# Fitting a minibinder to a Pseudomonas TLDc protein

Let's begin with the surface we want to cover. On our target, a TLDc domain-containing protein from Pseudomonas, it consists of an exposed strand, neighbouring helices and the loops around them. Every structure and outcome you'll meet is computed, and none is measured.

Here is the target: MHDDLMDYFSNSSGDYHENARPLNSYIEEDRRQLLEKRRIEKELKEKLAREEKERLYNQLHGPVDAQISLWRNYDNPDYTRIIFKIVNNSPHAFKLTQTSRRMTQSQMDELSVQPHMPMAFFLQTKYEEPDGGGYGEHLKTRFGGFFDYNSETAGFQFNFGLTATGEFSRIRGNWNEANHTHRIVSSGKTHIRCTSEIIEAYEDPPFEFEVLITLG

And here is our 71-residue starting binder: MALKIIKDFLDSEEDIAILRPNKITLDKKTGEYVAEGVIVLGNSESDERILATFYINKDGEIKAEYRRVKK

Predicted complex (target, then binder):
């Protein structure tokens, strides 16, 4: 940095090694400090981005998620309940056009999915624990259906199902097995990305589960 | 409380419950975001409508108000 560095080198015979720092040492410390500052700034930027994303998510999804939580936490052992959340990230407005379930037209209209908005609903049916009879496998419940949604150019079809069986065995005692199915496909002239996944599933009576549908 | 209203209706044999919020707006008086929707509860023959208003503060806390709608 200065001609004084040459003085350090010139005078460093023997003991100067302890008092003189090579110029590279100062450069490396400055570079290390710069890299550390950039790391800290990146971590702060990433934290702020996560917090903003979470805040925006809660504004949009908070009401639906709060209602799903209320439905989930309501103790209803006499009913098999399936909770659905539909997240429409697309610009399409989807209307329910066909379903396997008997519904009023008002209910079908309310099942529509607004552009860029989530919605939630549940279906339930009465659950009665069957007499197990003797040893072996037996059906406990079967519950399922389909929903066909359409917009002007896009559409999707969603199928869901639950089949639960029980077994009494001398080795394992009482045992339940639930099979949860879900399938979604794009069905319109305009292809849309659509996925479904199980968020929560219970292997014991009344065999409830929750499905997330994501469009776009 | 919203749970009691929903609980009272959910005792039928076959039920559907639907929440489809319309949109989220900023309440300039409170600085909170407000989402409005209708909860439709019912079976294949009839339903009941409950107005739901959700208030979302800047910390992400959500409060809900529910009011029955006369049919």

The binder's first strand pairs with the target's Ala120 to Gln124. Its other strands face the target helices carrying Pro63 and Glu110, while its own helix rests near the target's Tyr74. In each round, a script mutates the best binder so far, which we'll call the template.

## Round 1

We start with p.Ile39Val + p.Val40His, in the binder's third strand. Ile39 grazes the target's Gln67, and Val40 leans on its Glu110.

With these in place, the binder is predicted to underperform the template badly. Val39 still grazes Gln67, while His40 spreads across the target's Ser106, Gln107 and Glu110. Perhaps that polar ring crowds a spot suited to an aliphatic side chain.

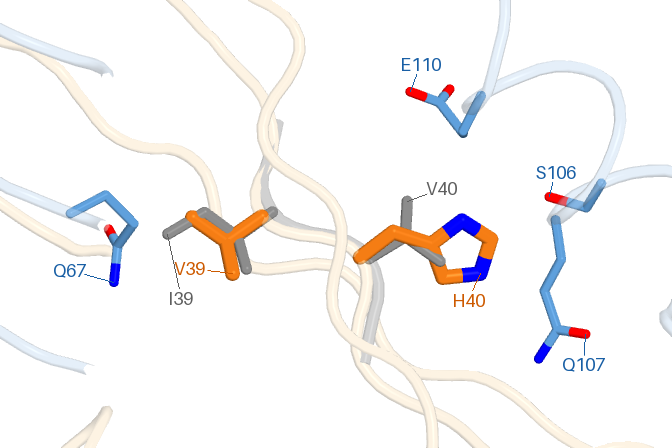
Here are p.Val40His + p.Ile39Val by the target's Gln67, Ser106, Gln107 and Glu110, with old side chains gray, new ones orange and target residues blue. In every panel, a dashed line is a polar contact in that particular model; the text goes by what most predictions agree on, which may be fewer bonds.

## Round 2

Next comes p.Leu3Tyr + p.Asp47Thr + p.Arg49Gly. The binder's helical Leu3 touches the target's Tyr74. In strand four, Asp47 skims the target's Gln107, and Arg49 bonds to its Ser106 and Glu110.

Predicted affinity afterwards: sharply reduced. Tyr3 meets the target's Leu70, while Thr47 and Gly49 make no lasting contact. Losing arginine's salt bridge may hurt, as may putting flexible glycine in a strand.

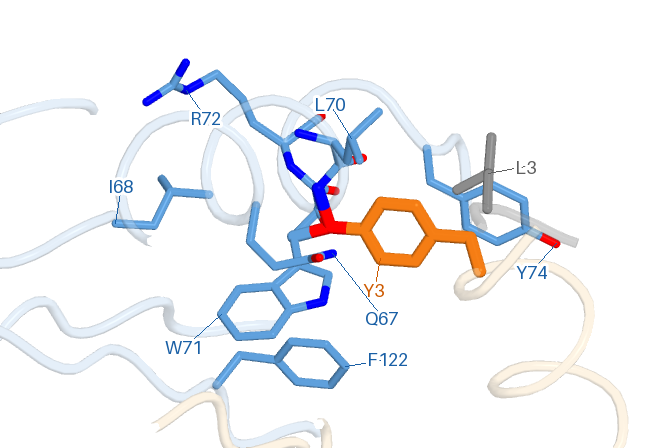
We see p.Leu3Tyr near the target's Leu70, Trp71 and Tyr74, with the old binder overlaid on the new pose.

## Round 3

Now take p.Glu13Ile + p.Asp15Ala + p.Arg20Tyr. The binder's loop residue Glu13 touches the target's Lys126. Asp15, in strand one, hydrogen-bonds to the target's Arg101 and Gln124, and Arg20, just past that strand, salt-bridges to its Glu110.

Judged against the template, this variant's predicted hold is far looser. It has no reliable placement, so we can't read new contacts. Removing three charges from the interface plausibly costs important polar interactions.

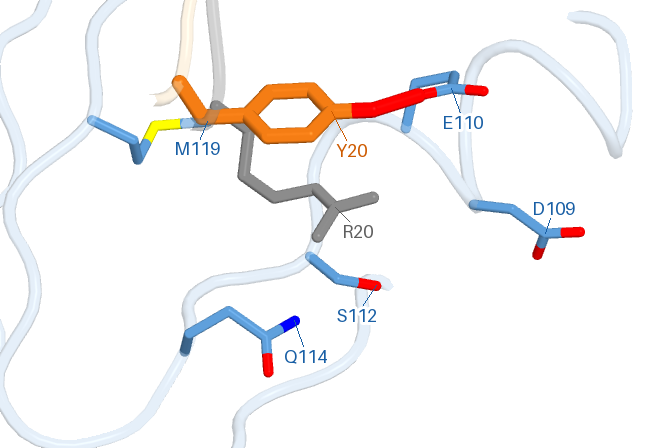
This is p.Arg20Tyr by the target's Glu110, Ser112 and Met119.

## Round 4

Consider p.Glu14Lys + p.Asp15Ile + p.Ile62Glu. The binder's Glu14 brushes the target's Arg101, Asp15 bonds to its Gln124, and Ile62, in strand five, covers its Gly62 and Ala66.

So mutated, the binder is predicted to fall far below the template. Its position is again uncertain. Replacing Asp15 is a shared suspect, but charge against a nonpolar patch could also be costly.

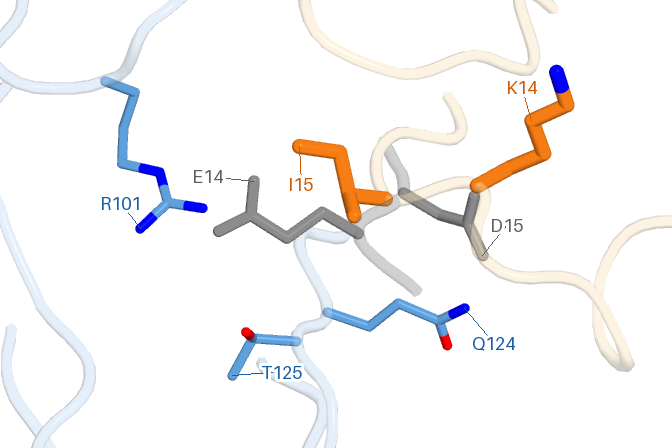
Here p.Asp15Ile + p.Glu14Lys appear with the target's Arg101, Gln124 and Thr125.

## Round 5

With p.Glu13Ala + p.Ile62Met, we revisit the binder residues touching the target's Lys126 and its Gly62 and Ala66, respectively.

Modelled affinity: reduced. Ala13 only skims the target's Gln124, and the binder's Asp15 loses its side-chain bond there. Met62 adds the target's Pro63, but a long, flexible chain may fit this shallow patch poorly.

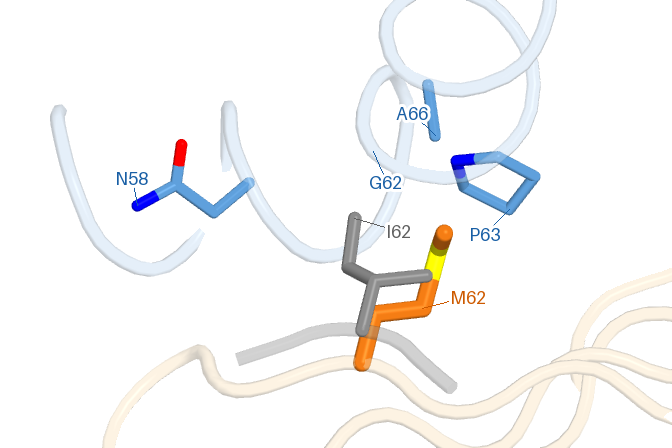
We see p.Ile62Met facing the target's Gly62, Pro63 and Ala66.

## Round 6

Next is p.Ile16Phe + p.Ile62Val. The binder's Ile16, in strand one, lies against the target's Met103, Gln107 and Leu123, while Ile62 covers its Gly62 and Ala66.

Against the template, the computed hold is firmer, so this becomes our template. Phe16 keeps Met103 and Gln107, Val62 keeps both partners, and the binder's Asp47 gains a hydrogen bond to Gln107. An aromatic ring may suit methionine, and compact valine the shallow patch, but we can't divide the credit.

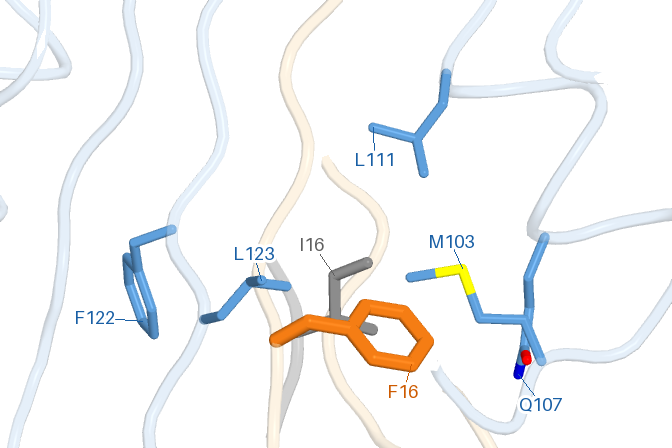
This is p.Ile16Phe among the target's Met103, Gln107, Leu111 and Leu123.

## Round 7

Now p.Glu13Asp + p.Ser44Glu, both in binder loops. Glu13 pairs its backbone with the target's Lys126, and Ser44 touches its Arg102.

With these, the binder is predicted to roughly match the template, which stays. Asp13 adds a backbone bond to the target's Thr125, while Glu44 reaches its Met103 and salt-bridges to Arg102. Solvent exposure may limit what these bonds are worth.

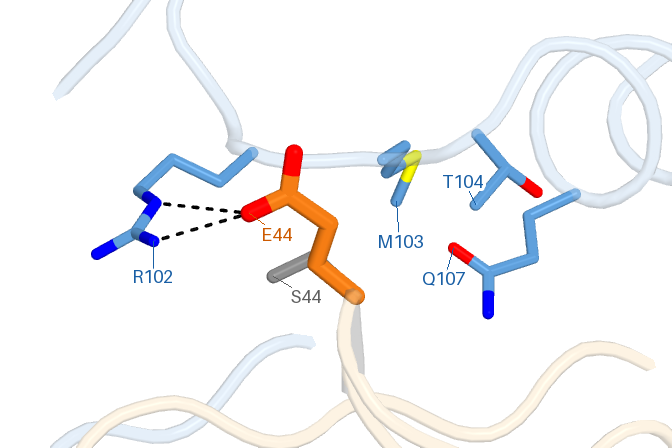
Here is p.Ser44Glu beside the target's Arg102 and Met103.

## Round 8

We turn to p.Leu19Phe + p.Phe54Tyr. The binder's Leu19, in strand one, nestles against the target's Val64 and Gln67, and Phe54, in strand four, against its Pro63.

Expected affinity: reduced. Yet Phe19 adds the target's Pro63 and Trp71, and Tyr54 hydrogen-bonds to its Gln67. Extra contacts needn't mean a better fit, and the added bulk may crowd this helix.

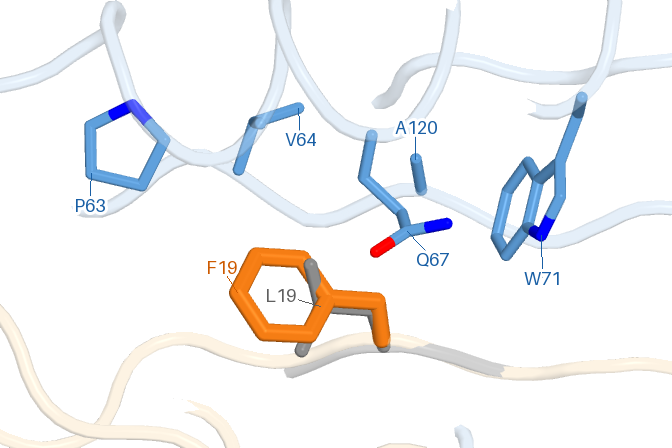
We see p.Leu19Phe by the target's Pro63, Val64, Gln67 and Trp71.

## Round 9

Take p.Ile18Leu + p.Tyr33Ser + p.Asp47His. The binder's Ile18, in strand one, sits against the target's Glu110, Leu111 and Phe121. Tyr33, in strand three, touches the target's Gln59, and Asp47 bonds to its Gln107.

Beside the template, this variant's predicted grip is much looser. Leu18 keeps its partners, Ser33 hydrogen-bonds to Gln59, and His47 to Glu110. The contacts don't explain the drop, though isoleucine's branching may support the strand better.

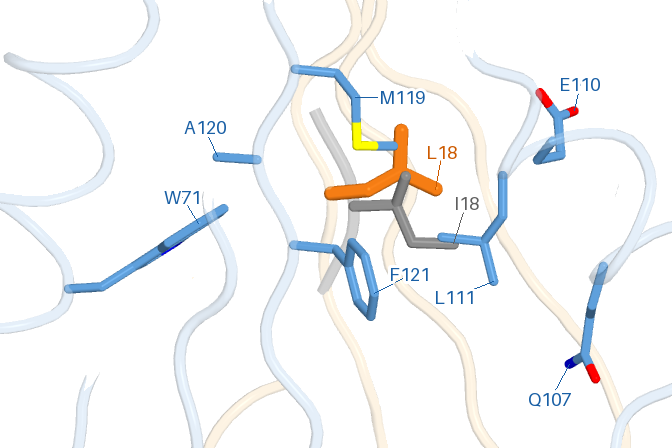
This is p.Ile18Leu against the target's Glu110, Leu111 and Phe121.

## Round 10

In p.Ile18Pro + p.Asp47Gly, we again change the binder residues meeting the target's Phe121 and Gln107, respectively.

Carrying these, the binder is predicted to trail the template by far, with no dependable pose. Proline lacks a backbone amide hydrogen and probably distorts the pairing strand, while glycine removes aspartate's bonding side chain.

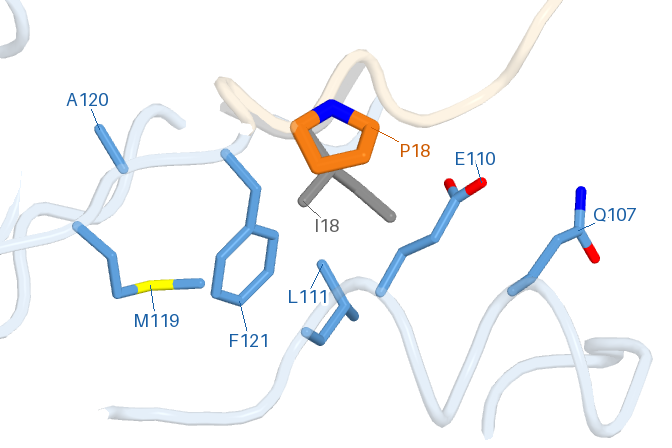
Here is p.Ile18Pro near the target's Leu111, Ala120 and Phe121.

## Round 11

Next, p.Ile6Leu + p.Phe16Leu + p.Val40Ile. The binder's helical Ile6 touches the target's Tyr74, Phe16 its Met103 and Gln107, and Val40 its Glu110.

Computed affinity: reduced. Leu6 shifts to the target's Leu70, Ile40 stays on Glu110, and Leu16 trades Met103 for the target's Arg101. That fits a preference for the ring at 16, without proving it.

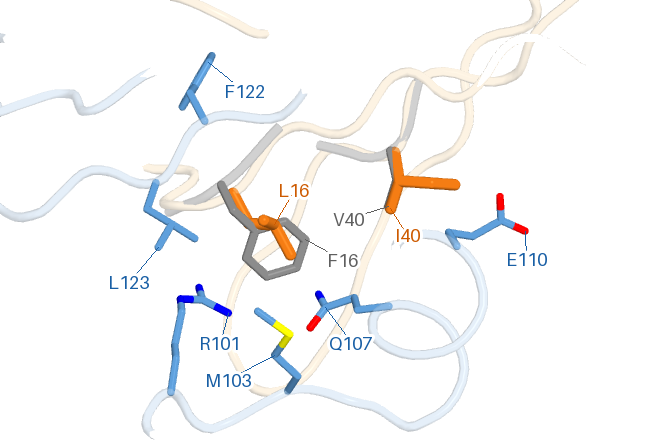
We see p.Phe16Leu + p.Val40Ile with the target's Arg101, Met103, Gln107 and Glu110.

## Round 12

Now p.Leu19Phe + p.Lys71Asp. The binder's Leu19 meets the target's Val64 and Gln67, while its terminal Lys71 has no regular partner.

Judged against the template, the modelled hold is looser. Phe19 again reaches the target's Pro63 and Trp71, and Asp71 stays clear of the interface. This strengthens the suspicion that phenylalanine is too bulky here.

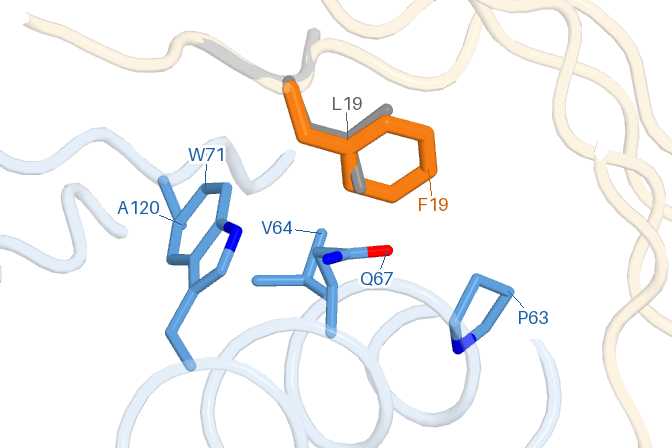
This is p.Leu19Phe amid the target's Pro63, Val64, Gln67 and Trp71.

## Round 13

Consider p.Ser12Phe + p.Glu14Gln + p.Ala17Tyr. The binder's Ser12 makes a backbone bond to the target's Tyr79, and Glu14 touches its Arg101. Ala17, in strand one, meets the target's Trp71 and Phe122.

With all three, the binder is predicted to be about level with the template, which remains. Phe12 loses contact, Gln14 makes a backbone bond to the target's Gln124, and Tyr17 keeps its partners while bonding to Gln67. There seems to be room at 17, though gains and losses may cancel.

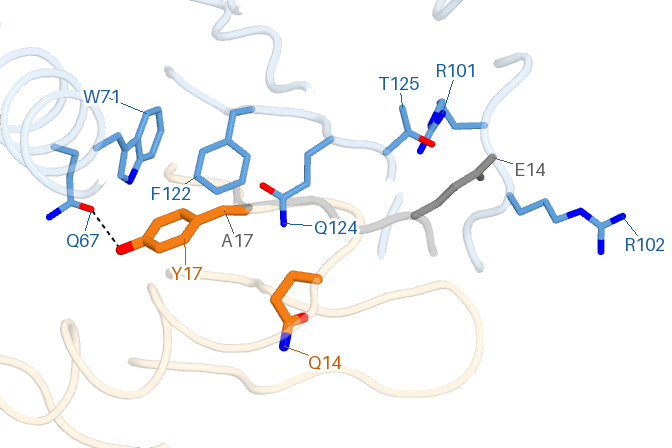
Here p.Ala17Tyr + p.Glu14Gln appear with the target's Gln67, Trp71, Arg101, Phe122 and Gln124.

## Round 14

We come to p.Arg20Glu + p.Asp47Glu. The binder's Arg20 salt-bridges to the target's Glu110 and lies along its Ser112 and Met119, while Asp47 bonds to its Gln107.

Predicted affinity: greatly reduced. Both glutamates merely graze the target. Charge reversal beside Glu110 probably turns attraction into repulsion, although every variant replacing Asp47 has also fared badly.

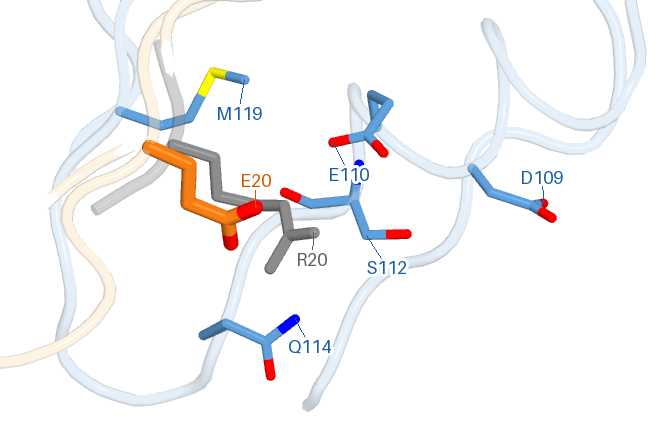
We see p.Arg20Glu by the target's Asp109, Glu110, Ser112 and Met119.

## Round 15

Next is p.Glu14Tyr + p.Val40Ile. The binder's Glu14 rests on the target's Arg101, and Val40 on its Glu110.

The expected hold is neither noticeably firmer nor looser, so we keep the template. Tyr14 bonds through its backbone to the target's Gln124, and Ile40 retains Glu110. Both seem tolerated, which points round 11's suspicion toward binder positions 6 and 16.

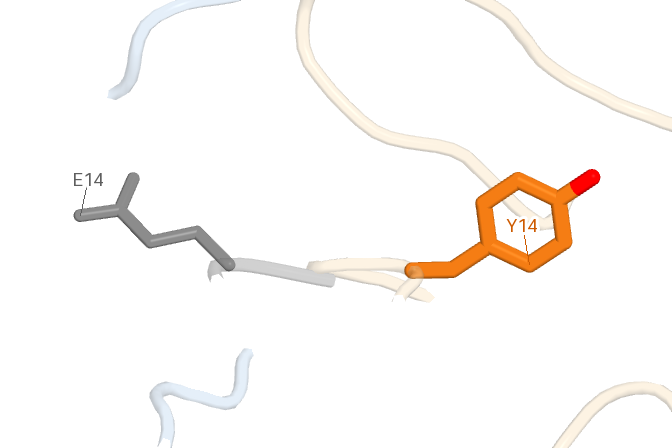
This is p.Glu14Tyr, with the old binder overlaid on the new pose and no target residue near enough to draw.

## Round 16

Take p.Ile24Arg + p.Val38Leu + p.Ser44Glu. The binder's loop residue Ile24 touches the target's Leu60, Val38 in strand three has no steady partner, and Ser44 meets the target's Arg102.

With these in place, the binder is predicted to outperform the template, and replaces it. Arg24 hydrogen-bonds to the target's Gln59, Leu38 brushes its Glu110, and Glu44 touches its Arg102 and Met103. Glu44 brought no evident gain in round 7, so arginine's polar reach or leucine's extra bulk may matter more.

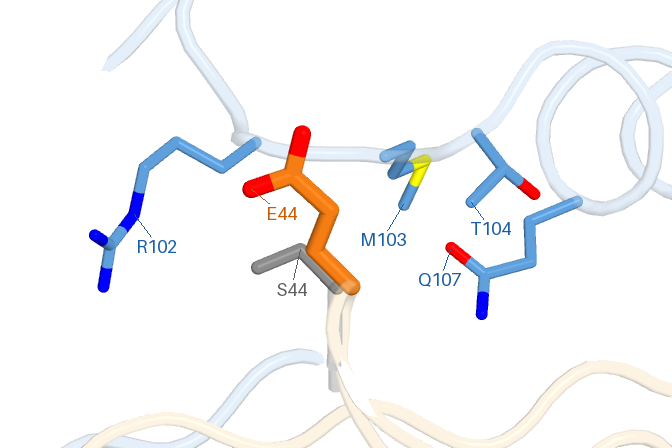
Here is p.Ser44Glu near the target's Arg102, Met103 and Thr104.

## Round 17

Now p.Leu3Ile + p.Glu13Asp + p.Pro21Tyr. The binder's Leu3 here touches the target's Leu70, Glu13 pairs with its Lys126, and the loop residue Pro21 meets its Val64.

Modelled affinity: reduced. Ile3 adds the target's Tyr74, Asp13 its Thr125, and Tyr21 stretches from its Leu60 to Pro118. But the binder's Arg20 loses the target's Ser112 and Met119, and Arg24 its hydrogen bond. Proline may be shaping this loop for its neighbours.

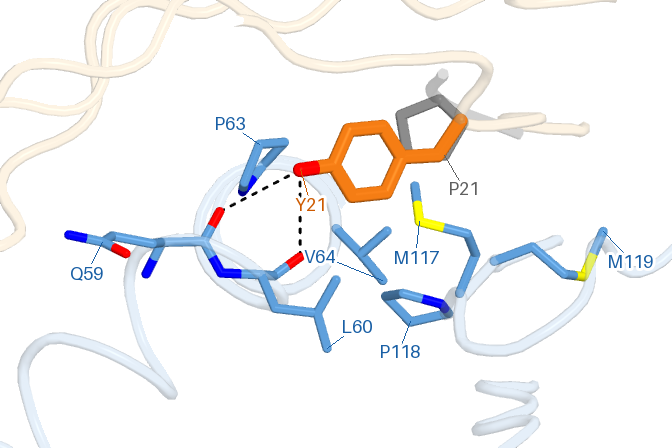
We see p.Pro21Tyr among the target's Gln59, Leu60, Val64, Met117 and Pro118.

## What this target wants

Our best design comes from round 16 and carries p.Ile16Phe + p.Ile24Arg + p.Val38Leu + p.Ser44Glu + p.Ile62Val. It is predicted to bind far better than the start, with a confidently modelled interface.

Its sequence is: MALKIIKDFLDSEEDFAILRPNKRTLDKKTGEYVAEGLIVLGNEESDERILATFYINKDGEVKAEYRRVKK

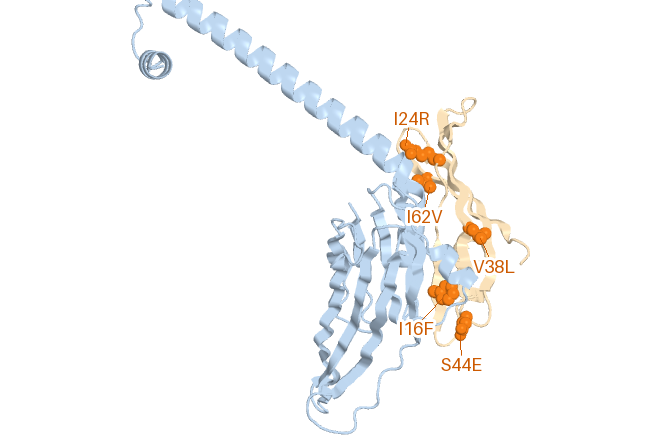
Here is the whole final complex, target pale blue and binder pale orange, with side chains changed from the start as orange spheres.

Mutations always came in groups, so each preference is an inference. The predictions favor an intact binder strand paired with the target's Ala120 to Gln124. Along it, they favor Asp15 bonding to the target's Gln124, aromatic Phe16 against its Met103, branched Ile18 against its Phe121, and medium-sized Leu19 by its Val64. Just beyond, positive Arg20 faces the target's Glu110, followed by rigid Pro21.

Around that core, they favor the binder's short, acidic Asp47 by the target's Gln107, Arg49 by its Ser106, valine or isoleucine at 40, and a small hydrophobe at 62. The binder's Arg24, Leu38 and Glu44 help as a set, while positions 14 and 17 appear more forgiving.

The predictions argue against proline or glycine in these binder strands, an acid replacing Arg20, and large rings at 19 or 21, however many contacts they add.